# Side-chain substitutions in a nanobody designed against a class IV adenylate cyclase

The starting design was a 114-residue nanobody (VHH), modelled against a surface formed mostly by β-strands on the class IV adenylate cyclase of a Spirochaetota bacterium. All structures and effects on binding described here were computed, and none was measured experimentally.

Target sequence: MLEVEIKSRCSDLDGVKKTIVESGGTFISTEVEEDWYFNHPGRDFGKTDEALRIRKVNDMVFCTYKGPKLGGKTKTRFEKEVQIHDAVAMQEILQKLGFILYGTVQKKRDVYLLNEVTICCDDVKGLGTFVELEMISNNKEEAEKRLFALAEKLGLSDFITTSYLEMVKGE

Starting nanobody: DVQLQESGGGLVQAGGSLRLSCAASGSFYRFYVVGWWRQAPGKEREFVARILRNGAKDLADSVKGRFTISIDSAENTLALQMNRLKPEDTAVYYCFALRRGEYWGQGTQVTVSS

Residues were numbered sequentially along each chain, without an antibody numbering scheme. In the nanobody's CDR1, Y29 lay against target M60, F62 and Q83, Y32 against E31, V111 and T118, and V33 against I28. R53 of CDR2 formed a salt bridge with target E31. In CDR3, L98 and Y103 rested on target L113 and I136, respectively, while R99 and R100 paired with target glutamates. Each step introduced one substitution into the parent sequence, meaning the best design up to that point.

## R100H

In CDR3, R100 formed salt bridges with target E3, E5 and E134 and a main-chain hydrogen bond with M135, but lay near the positively charged K66. The predicted effect of R100H on binding was favorable, and the substitution was carried forward. Histidine kept the main-chain bond, packed against E3 and hydrogen-bonded to E134, while binder E102 came into contact with target E116. Relief of the repulsion from K66 may have outweighed the lost salt bridges.

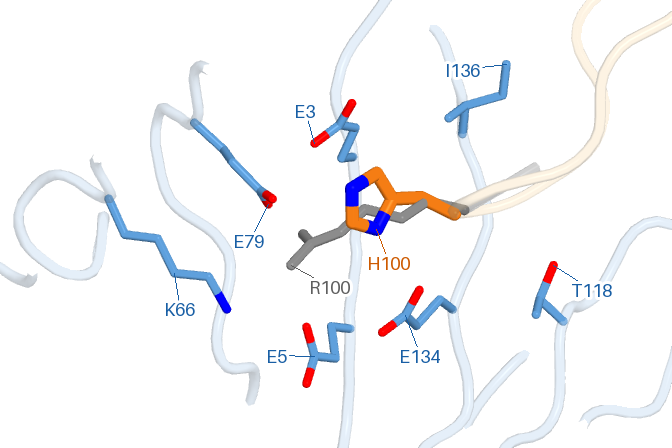
R100H, with the old side chain in gray, the new one in orange, and target residues including E3, E5, K66 and E134 in blue. Throughout, dashed lines are the polar contacts of just the one model drawn; the text counts only contacts that most of the models share.

## R53G

R53 of CDR2 paired with target E31 and leaned on M60. The R53G change decreased the nanobody's predicted affinity. Glycine only grazed target I28, the pose shifted, and binder Y29 and Y32 lost their contacts with M60 and E31, respectively. The arginine therefore probably helped to position CDR1 as well.

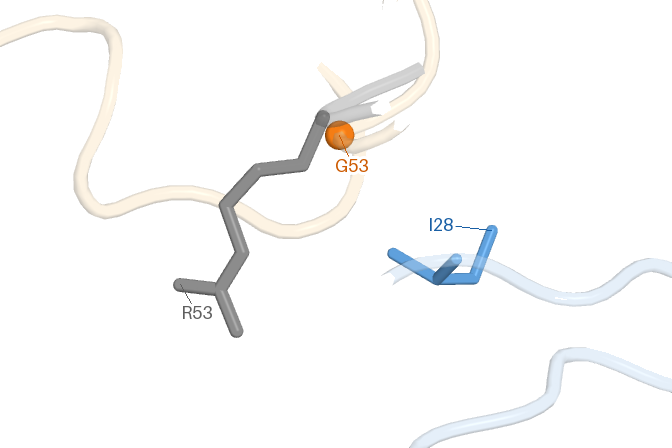
R53G near target I28, with the earlier binder superimposed on the new pose.

## H100P

Proline next replaced binder H100, which touched target E3 and hydrogen-bonded to E134 and the M135 backbone. The sequence containing H100P was predicted to bind more loosely than the parent sequence. Proline rested against E134 but made neither hydrogen bond, a likely consequence of having no backbone NH and no polar side chain.

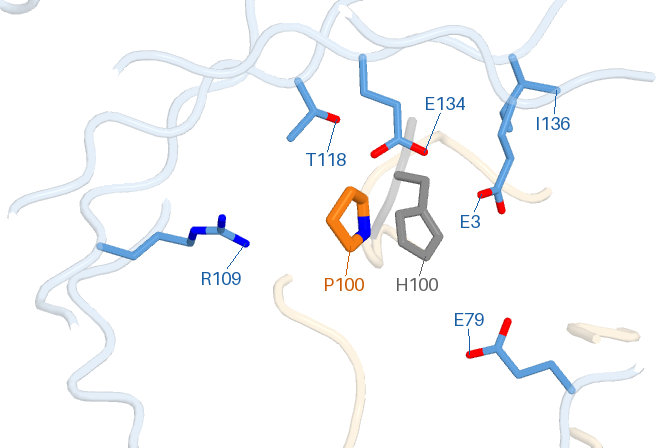
H100P among target residues including E3, E134 and I136.

## Y29V

In the parent sequence, Y29 of CDR1 lay against target M60 and Q83. The computed effect of Y29V was detrimental. The variant could not be placed reliably on the target, so its contacts were unknown, although valine may have been too short to cover the surface reached by the ring.

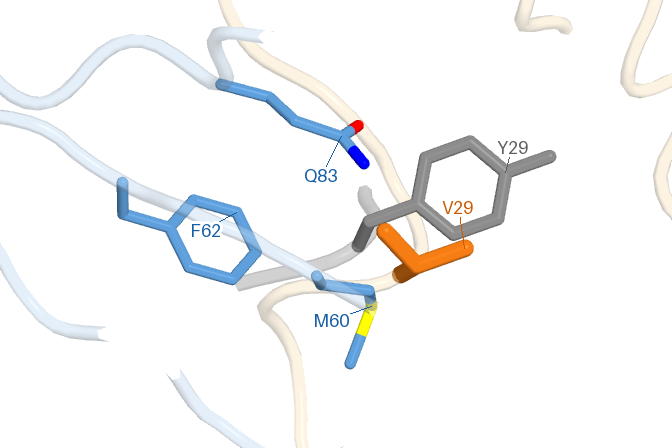
Y29V with target M60, F62 and Q83.

## E102I

E102 of CDR3 touched target E116, bringing two negative charges together. The E102I change increased predicted affinity and entered the parent sequence. Isoleucine stayed against E116 and also reached target L113, although binder Y103 lost its hydrogen bond to target E3. The gain plausibly came from exchanging charge repulsion for hydrophobic contact.

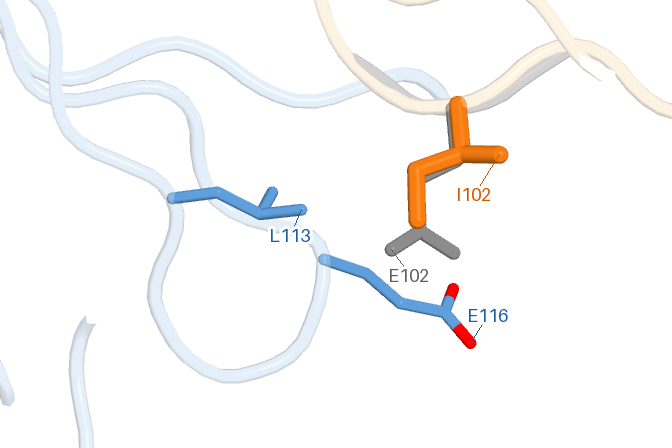
E102I beside target L113 and E116.

## L98I

Binder L98, also in CDR3, now contacted the hydrophobic target residues I28 and L113. The sequence containing L98I was modelled as binding about as tightly as before, and leucine was retained. Isoleucine kept only the L113 contact, which suggested that reaching I28 from this position mattered little.

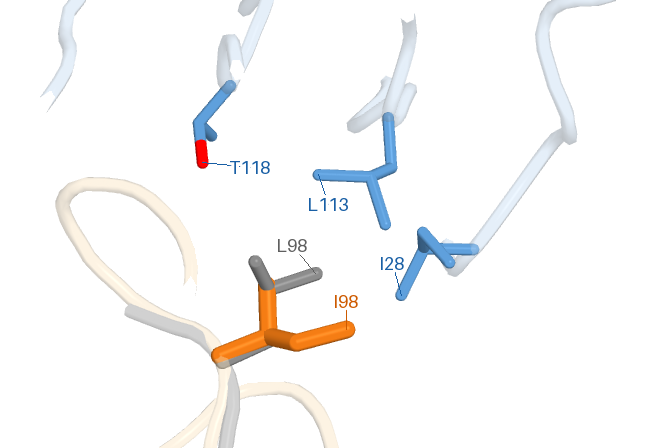
L98I with target I28, L113 and T118.

## A56E

A56 of CDR2 made no consistent contact with the target. The predicted effect of A56E was essentially neutral, leaving the parent sequence unchanged. Glutamate found no steady partner either, so the added charge presumably lay outside the interface.

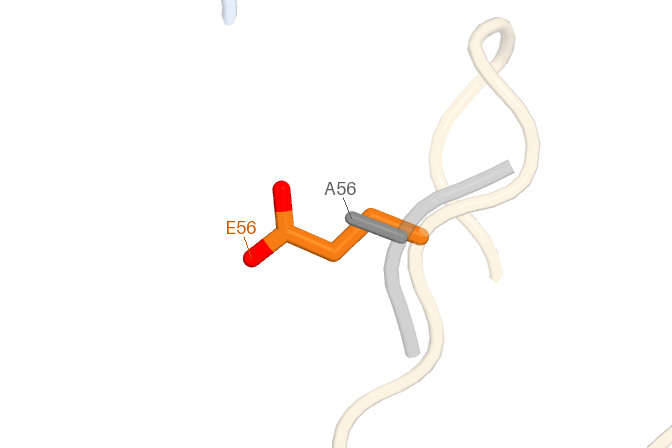
A56E, with no target residue close enough to be drawn.

## R53P

At this step, binder R53 lay along target V57 and M60 while maintaining its salt bridge with E31. The R53P change greatly decreased predicted affinity, and no reliable binding orientation emerged. Like glycine, proline removed both the charge and the long side chain, and its ring may also have distorted CDR2.

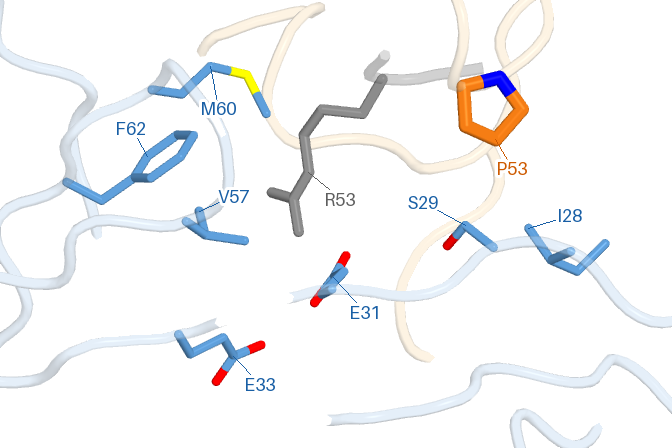
R53P with target residues including E31, V57 and M60.

## G101V

The backbone of G101 in CDR3 hydrogen-bonded to target T118. The sequence containing G101V was predicted to bind far more loosely. No dependable model of the complex was obtained, but a branched side chain could have crowded the target or disfavored a backbone conformation accessible to glycine.

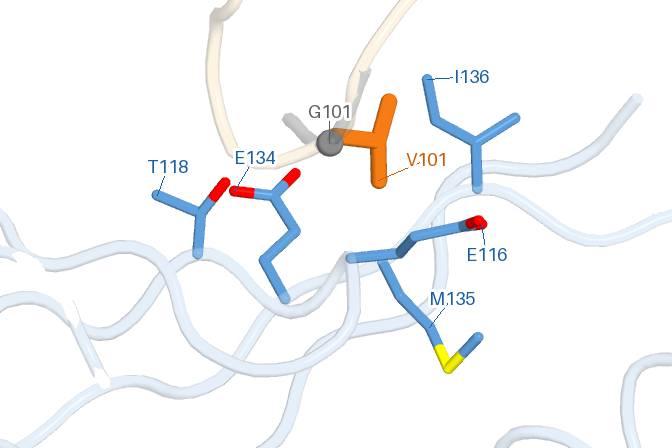
G101V superimposed on the parent pose, near target E116, T118 and M135.

## H100Y

Binder H100 now packed against target E3 and E134 and kept its main-chain bond with M135. The computed effect of H100Y on binding was unfavorable. Tyrosine preserved the E3 and M135 contacts and hydrogen-bonded to target E79, but left E134, while binder I102 lost contact with target E116. Of the residues tried here, histidine seemed best able to engage E134 and the M135 backbone without placing a full positive charge near K66.

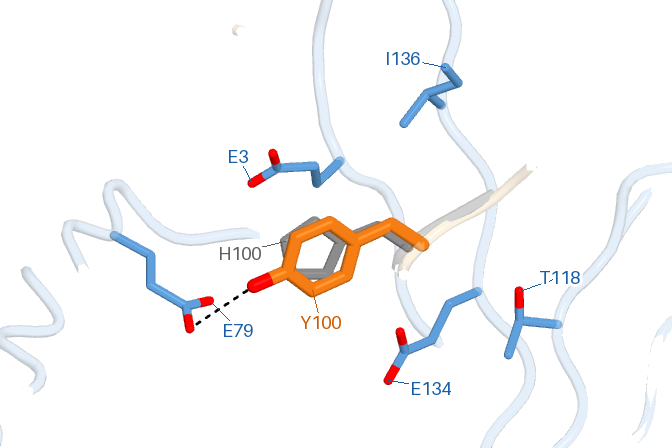
H100Y among target residues including E3, E79 and E134.

## L52V

L52 of CDR2 made only glancing contact with target I28 and S29. The L52V change raised predicted affinity and was kept. Valine was just as peripheral, although binder Y32 gained packing against target T118. An indirect adjustment of CDR1 was possible, but the local contacts did not explain the improvement.

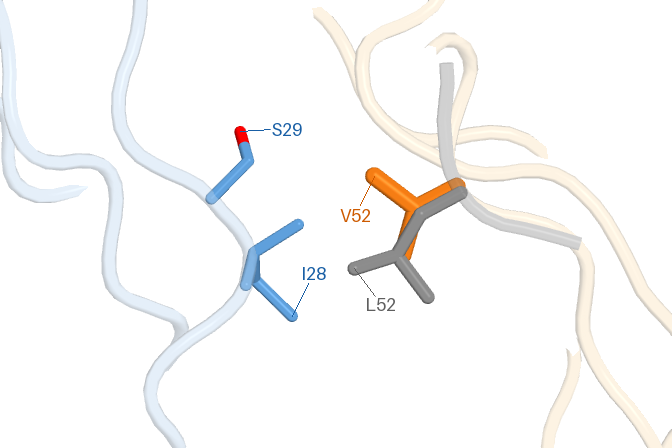
L52V beside target I28 and S29.

## Y32N

Y32 of CDR1 lay against target E31, V111 and T118 and hydrogen-bonded to R109. The sequence containing Y32N was expected to bind much more loosely than the parent sequence. Asparagine formed a hydrogen bond with E31 but reproduced none of the ring's packing, a loss for which the new bond apparently could not compensate.

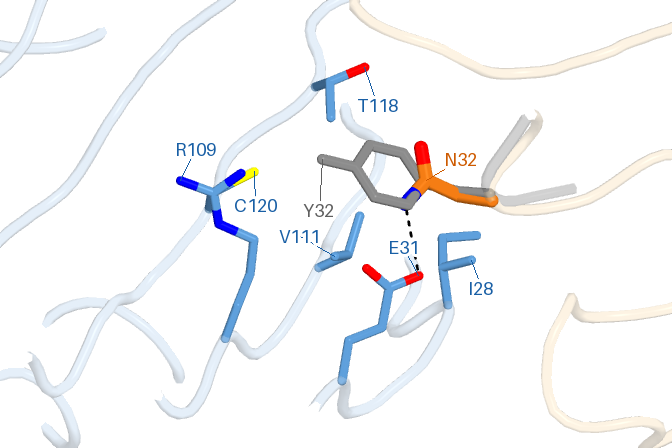
Y32N with target residues including E31, R109, V111 and T118.

## Y32D

Aspartate was then substituted for the same tyrosine, between target E31, R109, V111 and T118. The predicted effect of Y32D was strongly detrimental, and the nanobody's placement became uncertain. Beyond removing the ring, aspartate may have introduced repulsion from E31.

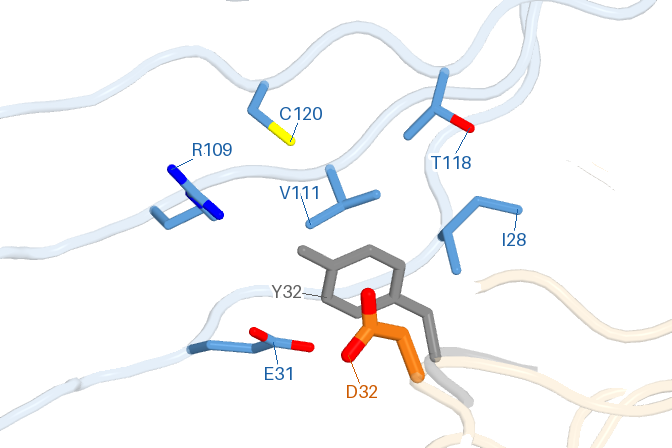
Y32D with target residues including E31, R109 and V111.

## Y32M

Methionine offered a flexible, hydrophobic replacement for binder Y32, whose ring covered target E31, V111 and T118. The Y32M change sharply decreased computed affinity. Methionine touched only V111 and made no bond to R109, and binder L98 lost contact with target L113. Together, the three replacements suggested that this site needed tyrosine's combination of a broad ring and a hydroxyl group.

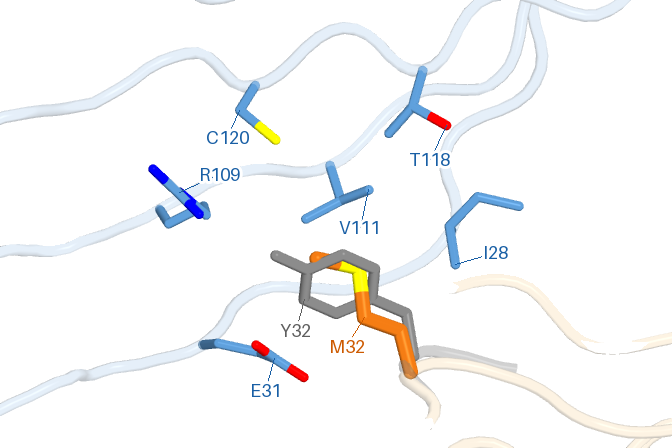
Y32M with target residues including R109, V111 and T118.

## V33A

The neighboring CDR1 residue, V33, rested on target I28. The sequence containing V33A was predicted to bind more tightly and became the parent sequence. Alanine scarcely reached I28, but binder R50 now packed there, binder R30 met target F62, and binder R99 gained a salt bridge with target E79. The smaller side chain may have allowed the surrounding loops to settle more closely.

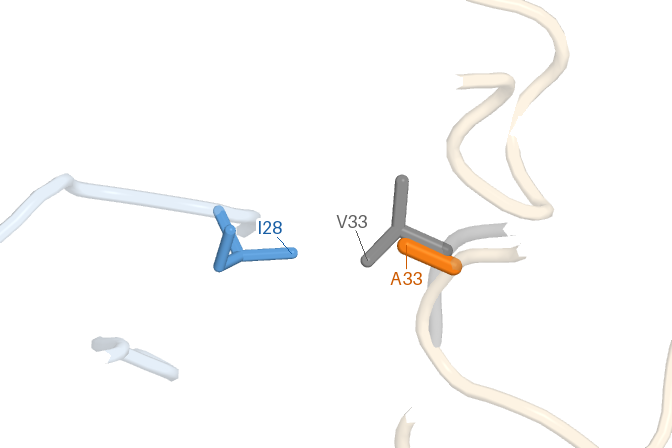
V33A beside target I28.

## Y29F

Binder Y29 by now contacted only target M60. The modelled effect of Y29F was approximately neutral, and tyrosine was retained. Phenylalanine preserved the M60 contact, although the salt bridge between binder R99 and target E79 was lost. Taken with Y29V, this implied that the ring mattered more than the hydroxyl.

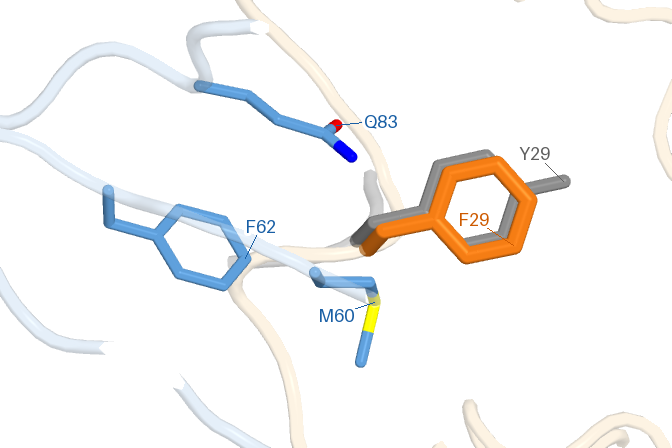
Y29F with target M60, F62 and Q83.

## V33A/L52V/R100H/E102I and the preferences of the target

The best design carried V33A/L52V/R100H/E102I. It was predicted to bind far better than the starting nanobody, and its interface was modelled with confidence.

Final nanobody: DVQLQESGGGLVQAGGSLRLSCAASGSFYRFYAVGWWRQAPGKEREFVARIVRNGAKDLADSVKGRFTISIDSAENTLALQMNRLKPEDTAVYYCFALRHGIYWGQGTQVTVSS

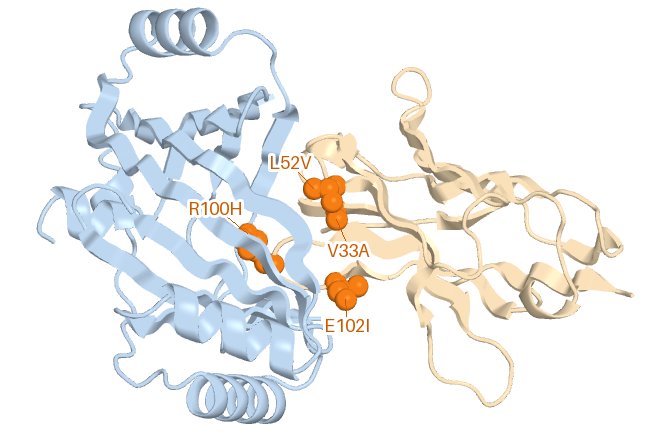
The final complex, with the target in pale blue, the nanobody in pale orange and the substituted side chains as orange spheres.

The predictions favored an interface carried by binder Y32, packed over target E31, V111, T118 and C120 and bonded to R109, together with R53, paired with target E31, and G101, whose backbone met target T118. The largest predicted losses came from replacing these residues. An aromatic ring was also preferred at binder position 29, against target M60.

In CDR3, the models favored histidine at position 100, beside target E3 and E134, and aliphatic side chains at positions 98 and 102, against target L113. Smaller residues were preferred at binder positions 33 and 52, near target I28, while position 56 tolerated a negative charge. The predictions argued against an acidic residue facing target E116, proline at binder position 53 or 100, and non-aromatic replacements for Y29 or Y32. They also disfavored arginine at position 100, where salt bridges to the target's glutamates came with a like charge at K66.